# Fitting an antibody to acetyl-coenzyme A synthetase

This site on acetyl-coenzyme A synthetase mixes hydrophobic side chains with acidic and basic ones across helices, strands and loops. A binder has to cover the greasy patches without cutting polar groups off from water and leaving them unpaired.

Target sequence: MDDVIKSSGYRIGPFEVESALMEHPAVLECAVTPVPDPARGQAIKATVVLTKEYSPSEELIKELQVYVKKATAPYKYPRIIEFTEALPKTVSGKIKRAVIRERDRLAYEQLS

Starting antibody Fv: VH: QVQLQQSDAELVKPGASVKISCKASGYDFTSYFHHWAKQKPEQGLEWIGYILPSLILFKYNEKFKGKATLTADKSSSTAYMQLNSLTSEDSAVYFCKRSPRDHWGQGTTLTVSS VL: DIQMTQSPASLSVSVGETVTITCRASENVGKYLAWYQQKQGKSPQLLVYAASNLGDGVPSRFSGSGSGTQYSLKINSLQSEDFGSYYCQHLTLISATFGGGTRLEIK

A model of the two together, with the target as the first chain:
Amino acid sequence: MDDVIKSSGYRIGPFEVESALMEHPAVLECAVTPVPDPARGQAIKATVVLTKEYSPSEELIKELQVYVKKATAPYKYPRIIEFTEALPKTVSGKIKRAVIRERDRLAYEQLS
Amino acid sequence: QVQLQQSDAELVKPGASVKISCKASGYDFTSYFHHWAKQKPEQGLEWIGYILPSLILFKYNEKFKGKATLTADKSSSTAYMQLNSLTSEDSAVYFCKRSPRDHWGQGTTLTVSS
Amino acid sequence: DIQMTQSPASLSVSVGETVTITCRASENVGKYLAWYQQKQGKSPQLLVYAASNLGDGVPSRFSGSGSGTQYSLKINSLQSEDFGSYYCQHLTLISATFGGGTRLEIK
Repeated sequence: MDDVIKSSGYRIGPFEVESALMEHPAVLECAVTPVPDPARGQAIKATVVLTKEYSPSEELIKELQVYVKKATAPYKYPRIIEFTEALPKTVSGKIKRAVIRERDRLAYEQLS
Repeated sequence: QVQLQQSDAELVKPGASVKISCKASGYDFTSYFHHWAKQKPEQGLEWIGYILPSLILFKYNEKFKGKATLTADKSSSTAYMQLNSLTSEDSAVYFCKRSPRDHWGQGTTLTVSS
Repeated sequence: DIQMTQSPASLSVSVGETVTITCRASENVGKYLAWYQQKQGKSPQLLVYAASNLGDGVPSRFSGSGSGTQYSLKINSLQSEDFGSYYCQHLTLISATFGGGTRLEIK
């Protein structure tokens, strides 16, 4: 993935974070995208499709975050994890990360 | 007309759990964030967390992790907050709110009394 | 976590006066700052979102301003219905924090 995330002065490749998440048995597939974070520039968000053995929970979020910290670096963990039944994809099966980014940007504009 | 109707006041014993509801009407429940906040008598507001029902997206204030559990029932357009292991420190008014274009529920008073 | 320091904690003023309430964030919160009004015994109501945009139905005597870590709510020509408590809130997908509140009382 070529879309660099700029957080706290670091340049973070989404693929490295995605690859780390994919190592965890709970993760069937995922997409890593940036979200606005005025203090850091951007923050890392992961959108995760779970395997059937796992359910969304705060405990699982923490577990995934700890795993990514250990597998990569303390500054590369996703600060936000969203769970979904399916990722948005093109007709050829490529994940549409731009759709995820736009949805999140709109949500931020509407948080109030 | 947008409305969030919260469940009635609760009087409970220490150690119990309670589940407070927030029934939404007049809008597409699944497309809005629903937040919860705590306010002790004569005190300020504390944010507890949010949930976005169209996505499985939620976030908790660290202070309330393990204390509060937020859920949403799309079929009934109702957000829920469960509070566990209640103590007198949990006695407060709890508000739900949607965002954007904020609307607040009327508040639910929880009294934890031994 | 981001801390929101709101000042003053309380203020006694007369109808017709102009009031400014401030909110300082421990780190940059950008435009992700809102102001709420809460009358005693009632739910909070949105006044300002995105630092400077008035909520629906909010009188033009209210205005929000600021950026970075410093934000203000200004109330021109106070009316009797303006007395109550005011809160700032930082809110993003990552975190949310209310300020400590300002109680606005009639002098």

All structures and binding outcomes here are computed predictions, not laboratory measurements. Residues are numbered sequentially along each chain, rather than by an antibody scheme. Each candidate is built on and compared with the current lead, initially the starting design.

## Heavy-chain L57N, light-chain G30K and L91F

Heavy-chain L57 in CDR-H2 rests on target E82, light-chain G30 grazes target P38, and light-chain L91 meets target L111. What happens with asparagine, lysine and phenylalanine, respectively?

Result: Predicted affinity decreases sharply. The model finds no reliable binding arrangement, so the loss cannot be traced to one substitution.

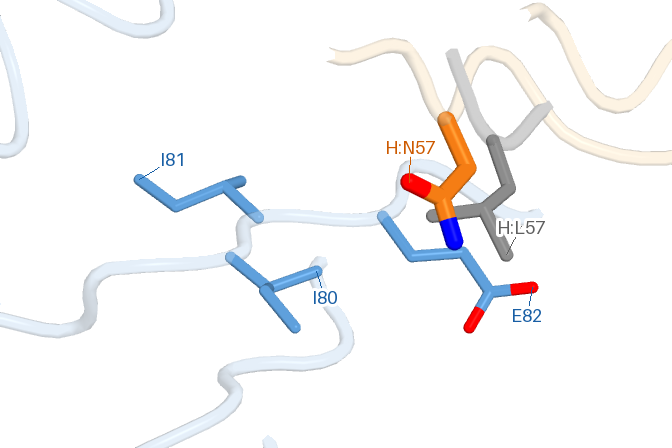
Heavy-chain L57N near target I80, I81 and E82, with the old side chain gray, the new one orange and target residues blue. Only one of the repeated predictions is pictured each time, with dashes for its possible hydrogen bonds; a bond that most other predictions lack is treated as absent in the text.

## Heavy-chain S99Y

In CDR-H3, heavy-chain S99 hydrogen-bonds to the backbone of target L111. How does tyrosine compare?

Result: The candidate comes out behind in the prediction. Tyrosine lies against target Q110 without that hydrogen bond, and light-chain L91 loses target L111. The ring may be too bulky to preserve the fit.

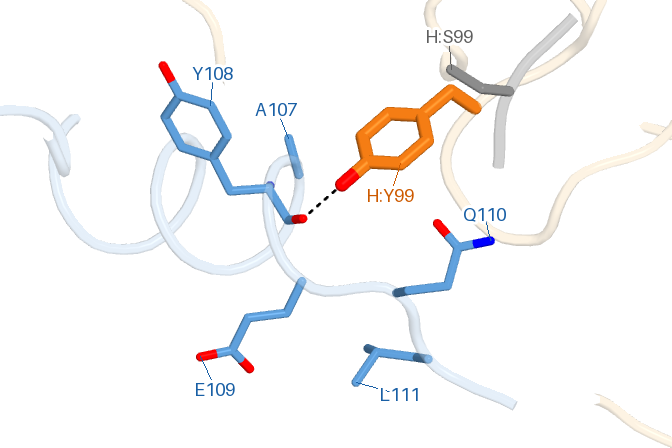
Heavy-chain S99Y beside target A107 through L111.

## Heavy-chain L55N and F58G, light-chain K31L

In CDR-H2, heavy-chain L55 touches target E82, while heavy-chain F58 covers target S57, E58, I61 and F83. Light-chain K31 has no stable partner. What follows from asparagine, glycine and leucine?

Result: Predicted affinity is lower. The binder shifts, and although the asparagine hydrogen-bonds to target E82, glycine hardly reaches target E58 and the leucine stays unengaged. Losing the aromatic ring is a plausible cause, though not an isolated one.

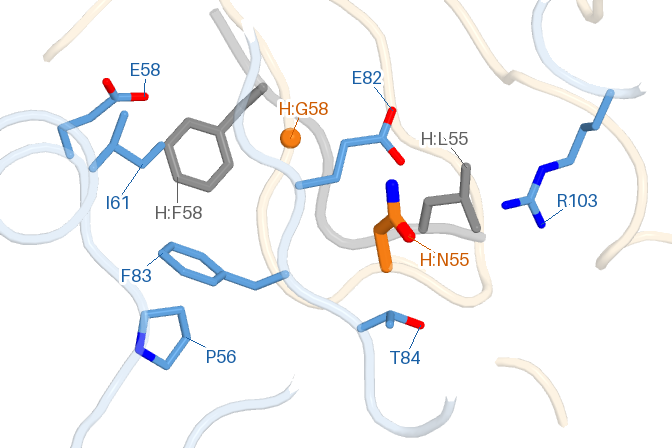
Heavy-chain F58G and L55N with target E58, I61, E82 and F83.

## Light-chain I94M

Light-chain I94 in CDR-L3 nestles against target D37, A43 and I80. What does methionine do here?

Result: This candidate is expected to be a much weaker binder. Methionine touches the same residues, while heavy-chain K59 loses its hydrogen bond to the target R79 backbone. Extra flexibility may be costly, but the contacts hardly explain so large a drop.

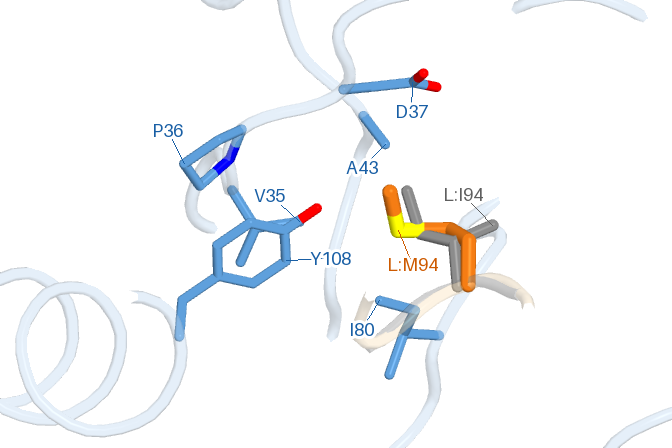
Light-chain I94M among target D37, A43 and I80.

## Heavy-chain L55K and D102S, light-chain L91N

Heavy-chain L55 leans on target E82, heavy-chain D102 in CDR-H3 has no lasting contact, and light-chain L91 in CDR-L3 touches target L111. How do lysine, serine and asparagine fare?

Result: Predicted affinity increases, and this becomes the current lead. Lysine forms a salt bridge with target D104, despite the like charge of nearby target K45. Serine brushes target S112, and asparagine stays against target L111 while hydrogen-bonding to its backbone. The new polar pairings probably help, but their shares cannot be separated.

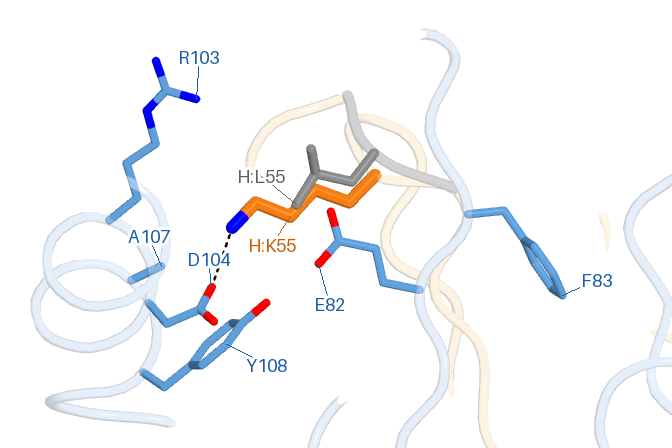
Heavy-chain L55K near target E82, R103 and D104.

## Heavy-chain L52S and S102L

Heavy-chain L52 in CDR-H2 skims target Y108, and heavy-chain S102 skims target S112. What if leucine and serine trade places?

Result: The candidate is far less likely to bind, by the model. No dependable complex emerges, and the faint original contacts do not explain why.

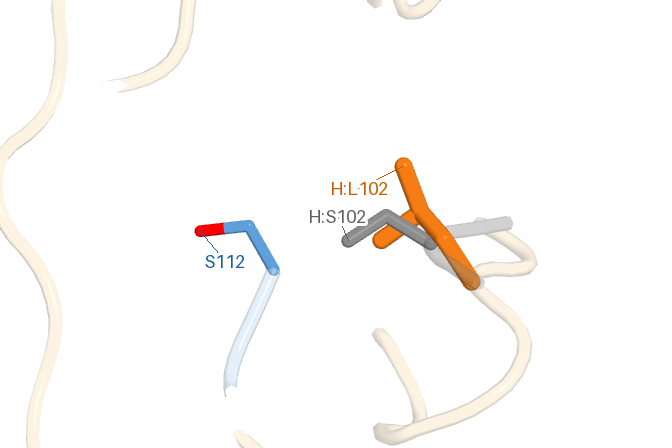
Heavy-chain S102L, overlaid on the earlier design's pose, beside target S112.

## Heavy-chain F33Y, light-chain I94T

Heavy-chain F33 in CDR-H1 presses on target Y108 and L111. Light-chain I94 now sits loosely by target D37, R40, A43, R79 and I80. What comes of a hydroxyl-bearing residue at each position?

Result: Predicted affinity is much lower, and the binder's placement is uncertain. Either hydroxyl could be costly to bury beside hydrophobic groups.

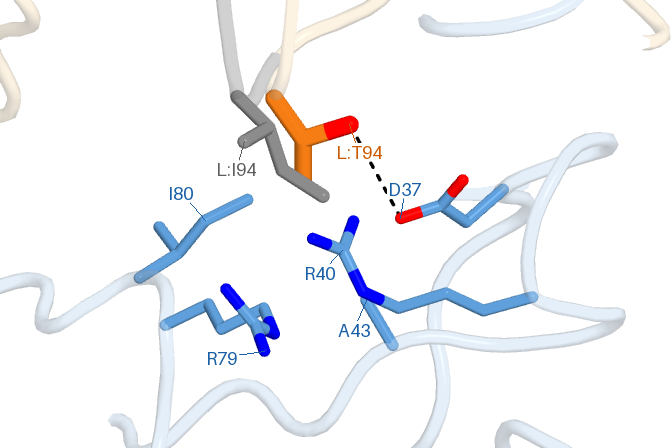
Light-chain I94T with target D37, R40, A43, R79 and I80.

## Light-chain I94L

Light-chain I94 lies lightly on the patch around target A43 and I80. Does its isomer leucine behave differently?

Result: Predicted affinity decreases. Leucine sits more firmly on target D37, A43, R79 and I80, but target Y108 trades contacts, losing heavy-chain F33 and a hydrogen bond from light-chain Y32 while gaining others. The different branching may disturb neighboring loops.

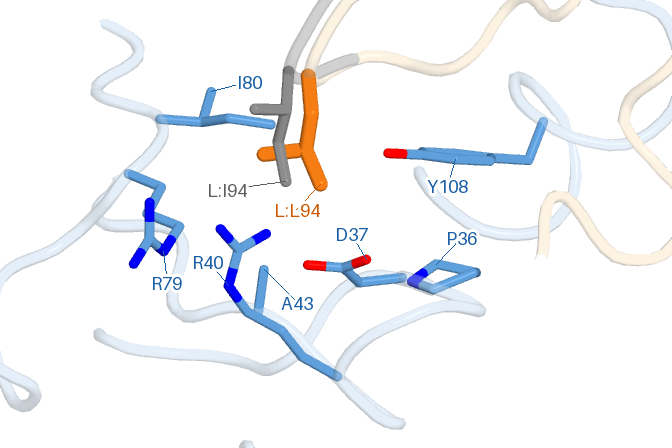
Light-chain I94L near target D37, A43, I80 and Y108.

## Heavy-chain R101T

Heavy-chain R101 in CDR-H3 only grazes target S112. What is the effect of threonine?

Result: A weaker binder is expected. Threonine finds no consistent partner, and heavy-chain P100 loses target L111, suggesting that arginine helps position the loop.

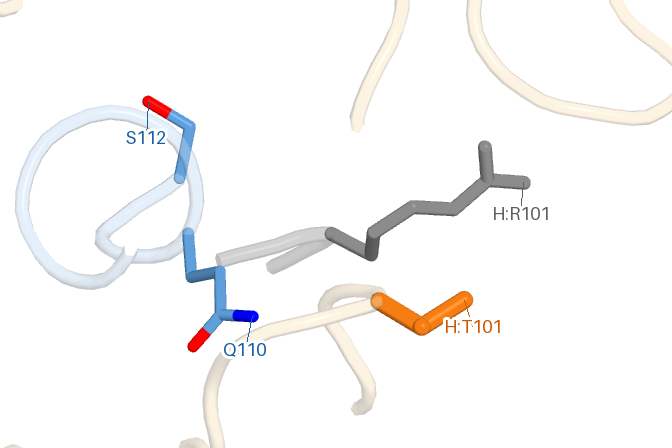
Heavy-chain R101T beside target Q110 and S112.

## Heavy-chain F33Y and F58V

Heavy-chain F33 contacts target Y108 and L111, and heavy-chain F58 spans target S57, E58 and I61. How do tyrosine and valine compare?

Result: The pair comes out far behind in the prediction, with no trustworthy placement. Both candidates containing heavy-chain F33Y end this way, which casts suspicion on the hydroxyl, but neither tests it alone.

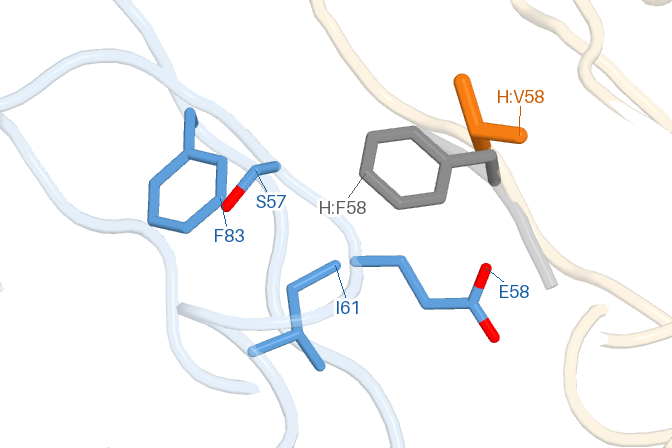
Heavy-chain F58V with target S57, E58, I61 and F83.

## Heavy-chain S54G and P100K

Heavy-chain S54 in CDR-H2 has no regular contact, while heavy-chain P100 in CDR-H3 rests on target Q110 and L111. What do glycine and lysine change?

Result: Predicted affinity is higher, and both substitutions enter the current lead. Glycine remains unengaged, while lysine lies against target Q110 and makes a backbone-to-backbone hydrogen bond with it. Proline lacks a backbone NH and restricts the loop, so its removal may matter more than the added charge. Glycine could also contribute.

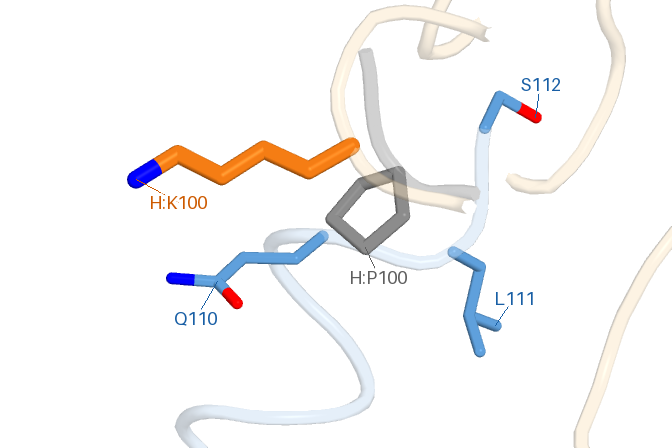
Heavy-chain P100K beside target Q110, L111 and S112.

## Heavy-chain I56Y and K100N, light-chain Y32L

Heavy-chain I56 and K100 touch target F83 and Q110, respectively, each also pairing backbones. Light-chain Y32 in CDR-L1 spans target P36, P38, Y108 and L111. What happens with tyrosine, asparagine and leucine?

Result: Predicted affinity decreases steeply. Both backbone pairings survive, but leucine reaches only target Y108 and S112, and hydrogen bonds to the backbones of target A39 and S112 disappear. Uncovering the target prolines may be part of the cost.

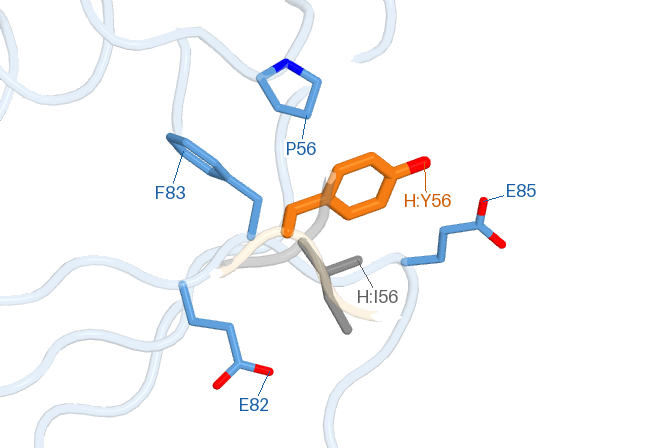
Heavy-chain I56Y near target P56, E82 and F83.

## Heavy-chain K55R

In the current lead, heavy-chain K55 no longer holds a steady contact. Does arginine, with the same charge, make a difference?

Result: The candidate comes out ahead in the prediction and becomes the current lead. Arginine forms salt bridges with target E82 and D104 and lies along target R103. Its broad guanidinium group probably pairs with the acids well enough to outweigh repulsion from target K45 and R103.

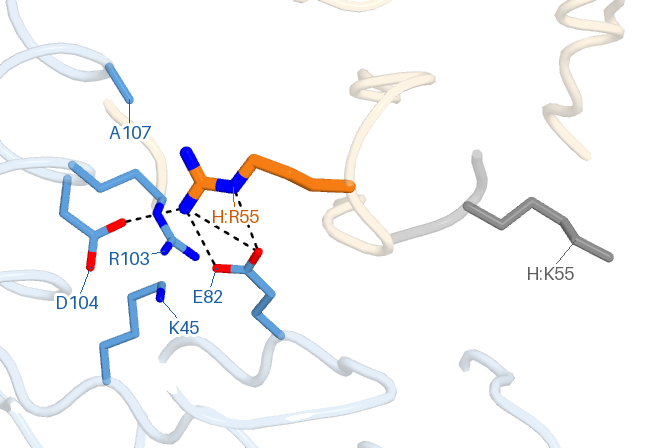
Heavy-chain K55R, with the old binder overlaid on the new pose, among target K45, E82, R103 and D104.

## Heavy-chain K100S and S102Y

Heavy-chain K100 and S102 pair backbones with target Q110 and S112, respectively. How do serine and tyrosine fare?

Result: Predicted affinity is essentially unchanged, and the current lead stays. Serine keeps the bond to target Q110, consistent with the backbone mattering most there. Tyrosine touches and hydrogen-bonds to target L111, perhaps offsetting the lost bonds to target S112.

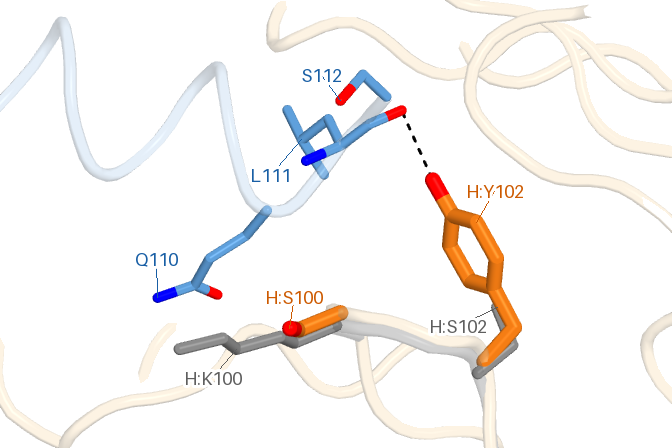
Heavy-chain S102Y and K100S with target Q110, L111 and S112.

## Heavy-chain F58M

Heavy-chain F58 lies across target S57, E58 and I61. What if a flexible hydrophobic chain replaces the ring?

Result: Binding is less likely, by the model. Methionine merely brushes target E58, suggesting that this patch needs a broad, flat partner.

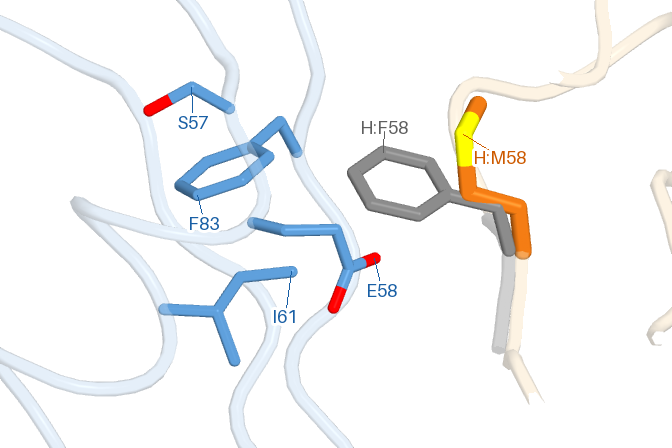
Heavy-chain F58M near target S57, E58, I61 and F83.

## Light-chain A50N and I94L

Light-chain A50 in CDR-L2 just reaches target S112, and light-chain I94 contacts target D37 and I80. What do asparagine and leucine do together?

Result: The candidate comes out about level in the prediction and is not kept. Asparagine remains peripheral, while leucine adds target A43 and R79. The contrast with leucine's earlier result could reflect either the asparagine or the changed lead.

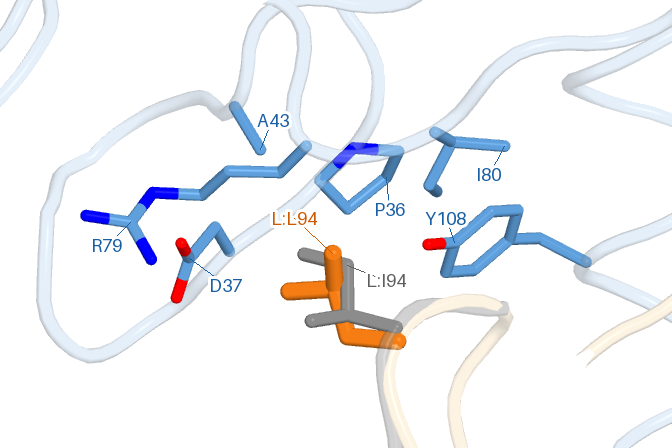
Light-chain I94L among target D37, A43, R79 and I80.

## Heavy-chain L57A, light-chain N28D

Heavy-chain L57 meets target E82. Light-chain N28 in CDR-L1 touches target P38 and pairs backbones with target A39. What follows from alanine and aspartate?

Result: A far weaker binder is expected. Those contacts persist, but heavy-chain S31 and F33 lose their hydrogen bonds to target Q110. Reduced hydrophobic bulk or new negative charge near target D37 might contribute, though the cause is unclear.

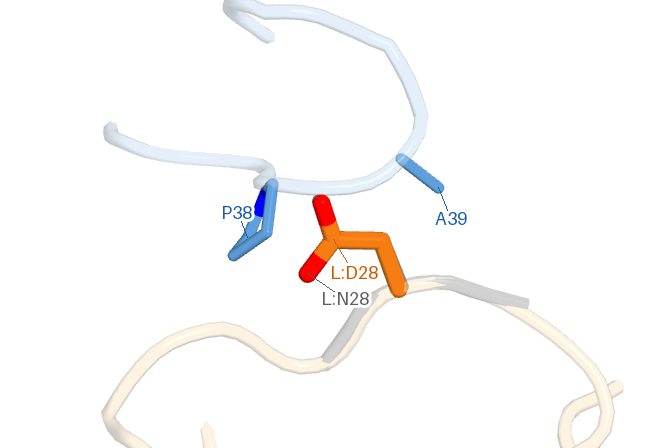
Light-chain N28D beside target P38 and A39.

## Heavy-chain Y32S and R55S, light-chain I94F

Heavy-chain Y32 in CDR-H1 grazes target Q110, heavy-chain R55 bridges target E82 and D104, and light-chain I94 touches target D37 and I80. How do two serines and a phenylalanine compare?

Result: Predicted affinity is far lower. Heavy-chain S55 hydrogen-bonds to target E82 but cannot form salt bridges, a likely part of the loss. Heavy-chain S32 stays marginal, phenylalanine adds target A43, and CDR-H3 loses bonds to target Q110 and S112.

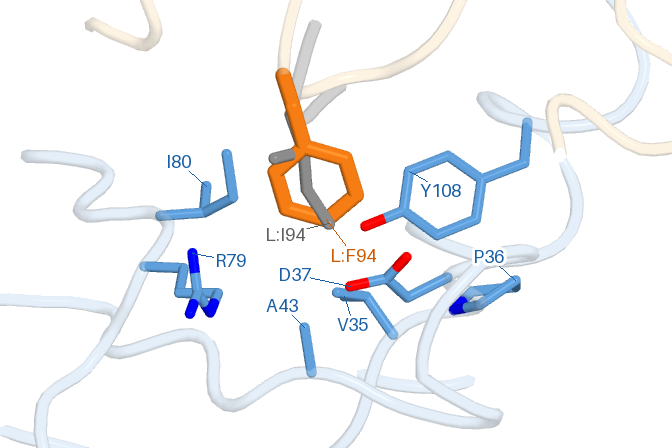
Light-chain I94F with target D37, A43, I80 and Y108.

## The resulting design

The best design overall carries heavy-chain S54G, L55R, P100K and D102S with light-chain L91N. Its predicted affinity is much higher than the starting design's, and its interface is modelled with confidence.

Final sequence: VH: QVQLQQSDAELVKPGASVKISCKASGYDFTSYFHHWAKQKPEQGLEWIGYILPGRILFKYNEKFKGKATLTADKSSSTAYMQLNSLTSEDSAVYFCKRSKRSHWGQGTTLTVSS VL: DIQMTQSPASLSVSVGETVTITCRASENVGKYLAWYQQKQGKSPQLLVYAASNLGDGVPSRFSGSGSGTQYSLKINSLQSEDFGSYYCQHNTLISATFGGGTRLEIK

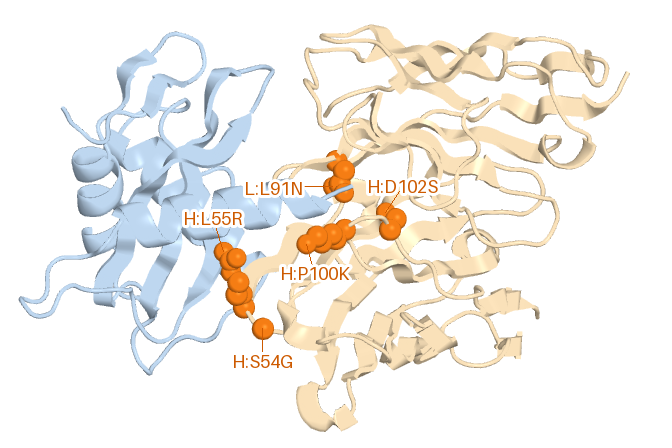
The whole final complex, with the target pale blue, the binder pale orange and side chains that differ from the start as orange spheres.

## What does this target want from a binder?

In CDR-H2, the predictions favor arginine at heavy-chain 55 to bridge target E82 and D104, and phenylalanine at heavy-chain 58 over target S57, E58 and I61. Between them, hydrophobic heavy-chain I56 and L57 hold the strand at target F83 and E82.

Along target Q110 to S112, they favor hydrogen bonding, much of it to the backbone. That means a small serine at heavy-chain 99, arginine at heavy-chain 101 and, on evidence from combined substitutions, a non-proline residue at heavy-chain 100 and asparagine at light-chain 91. Aromatic light-chain Y32 covers target P36, P38 and Y108, and no tested replacement improves on light-chain I94 against target D37 and I80.

The predictions argue against bulk at heavy-chain 99, removing the ring at heavy-chain 58, methionine at light-chain 94 and, less certainly, tyrosine at heavy-chain 33. Touching more of the target does not by itself raise predicted affinity.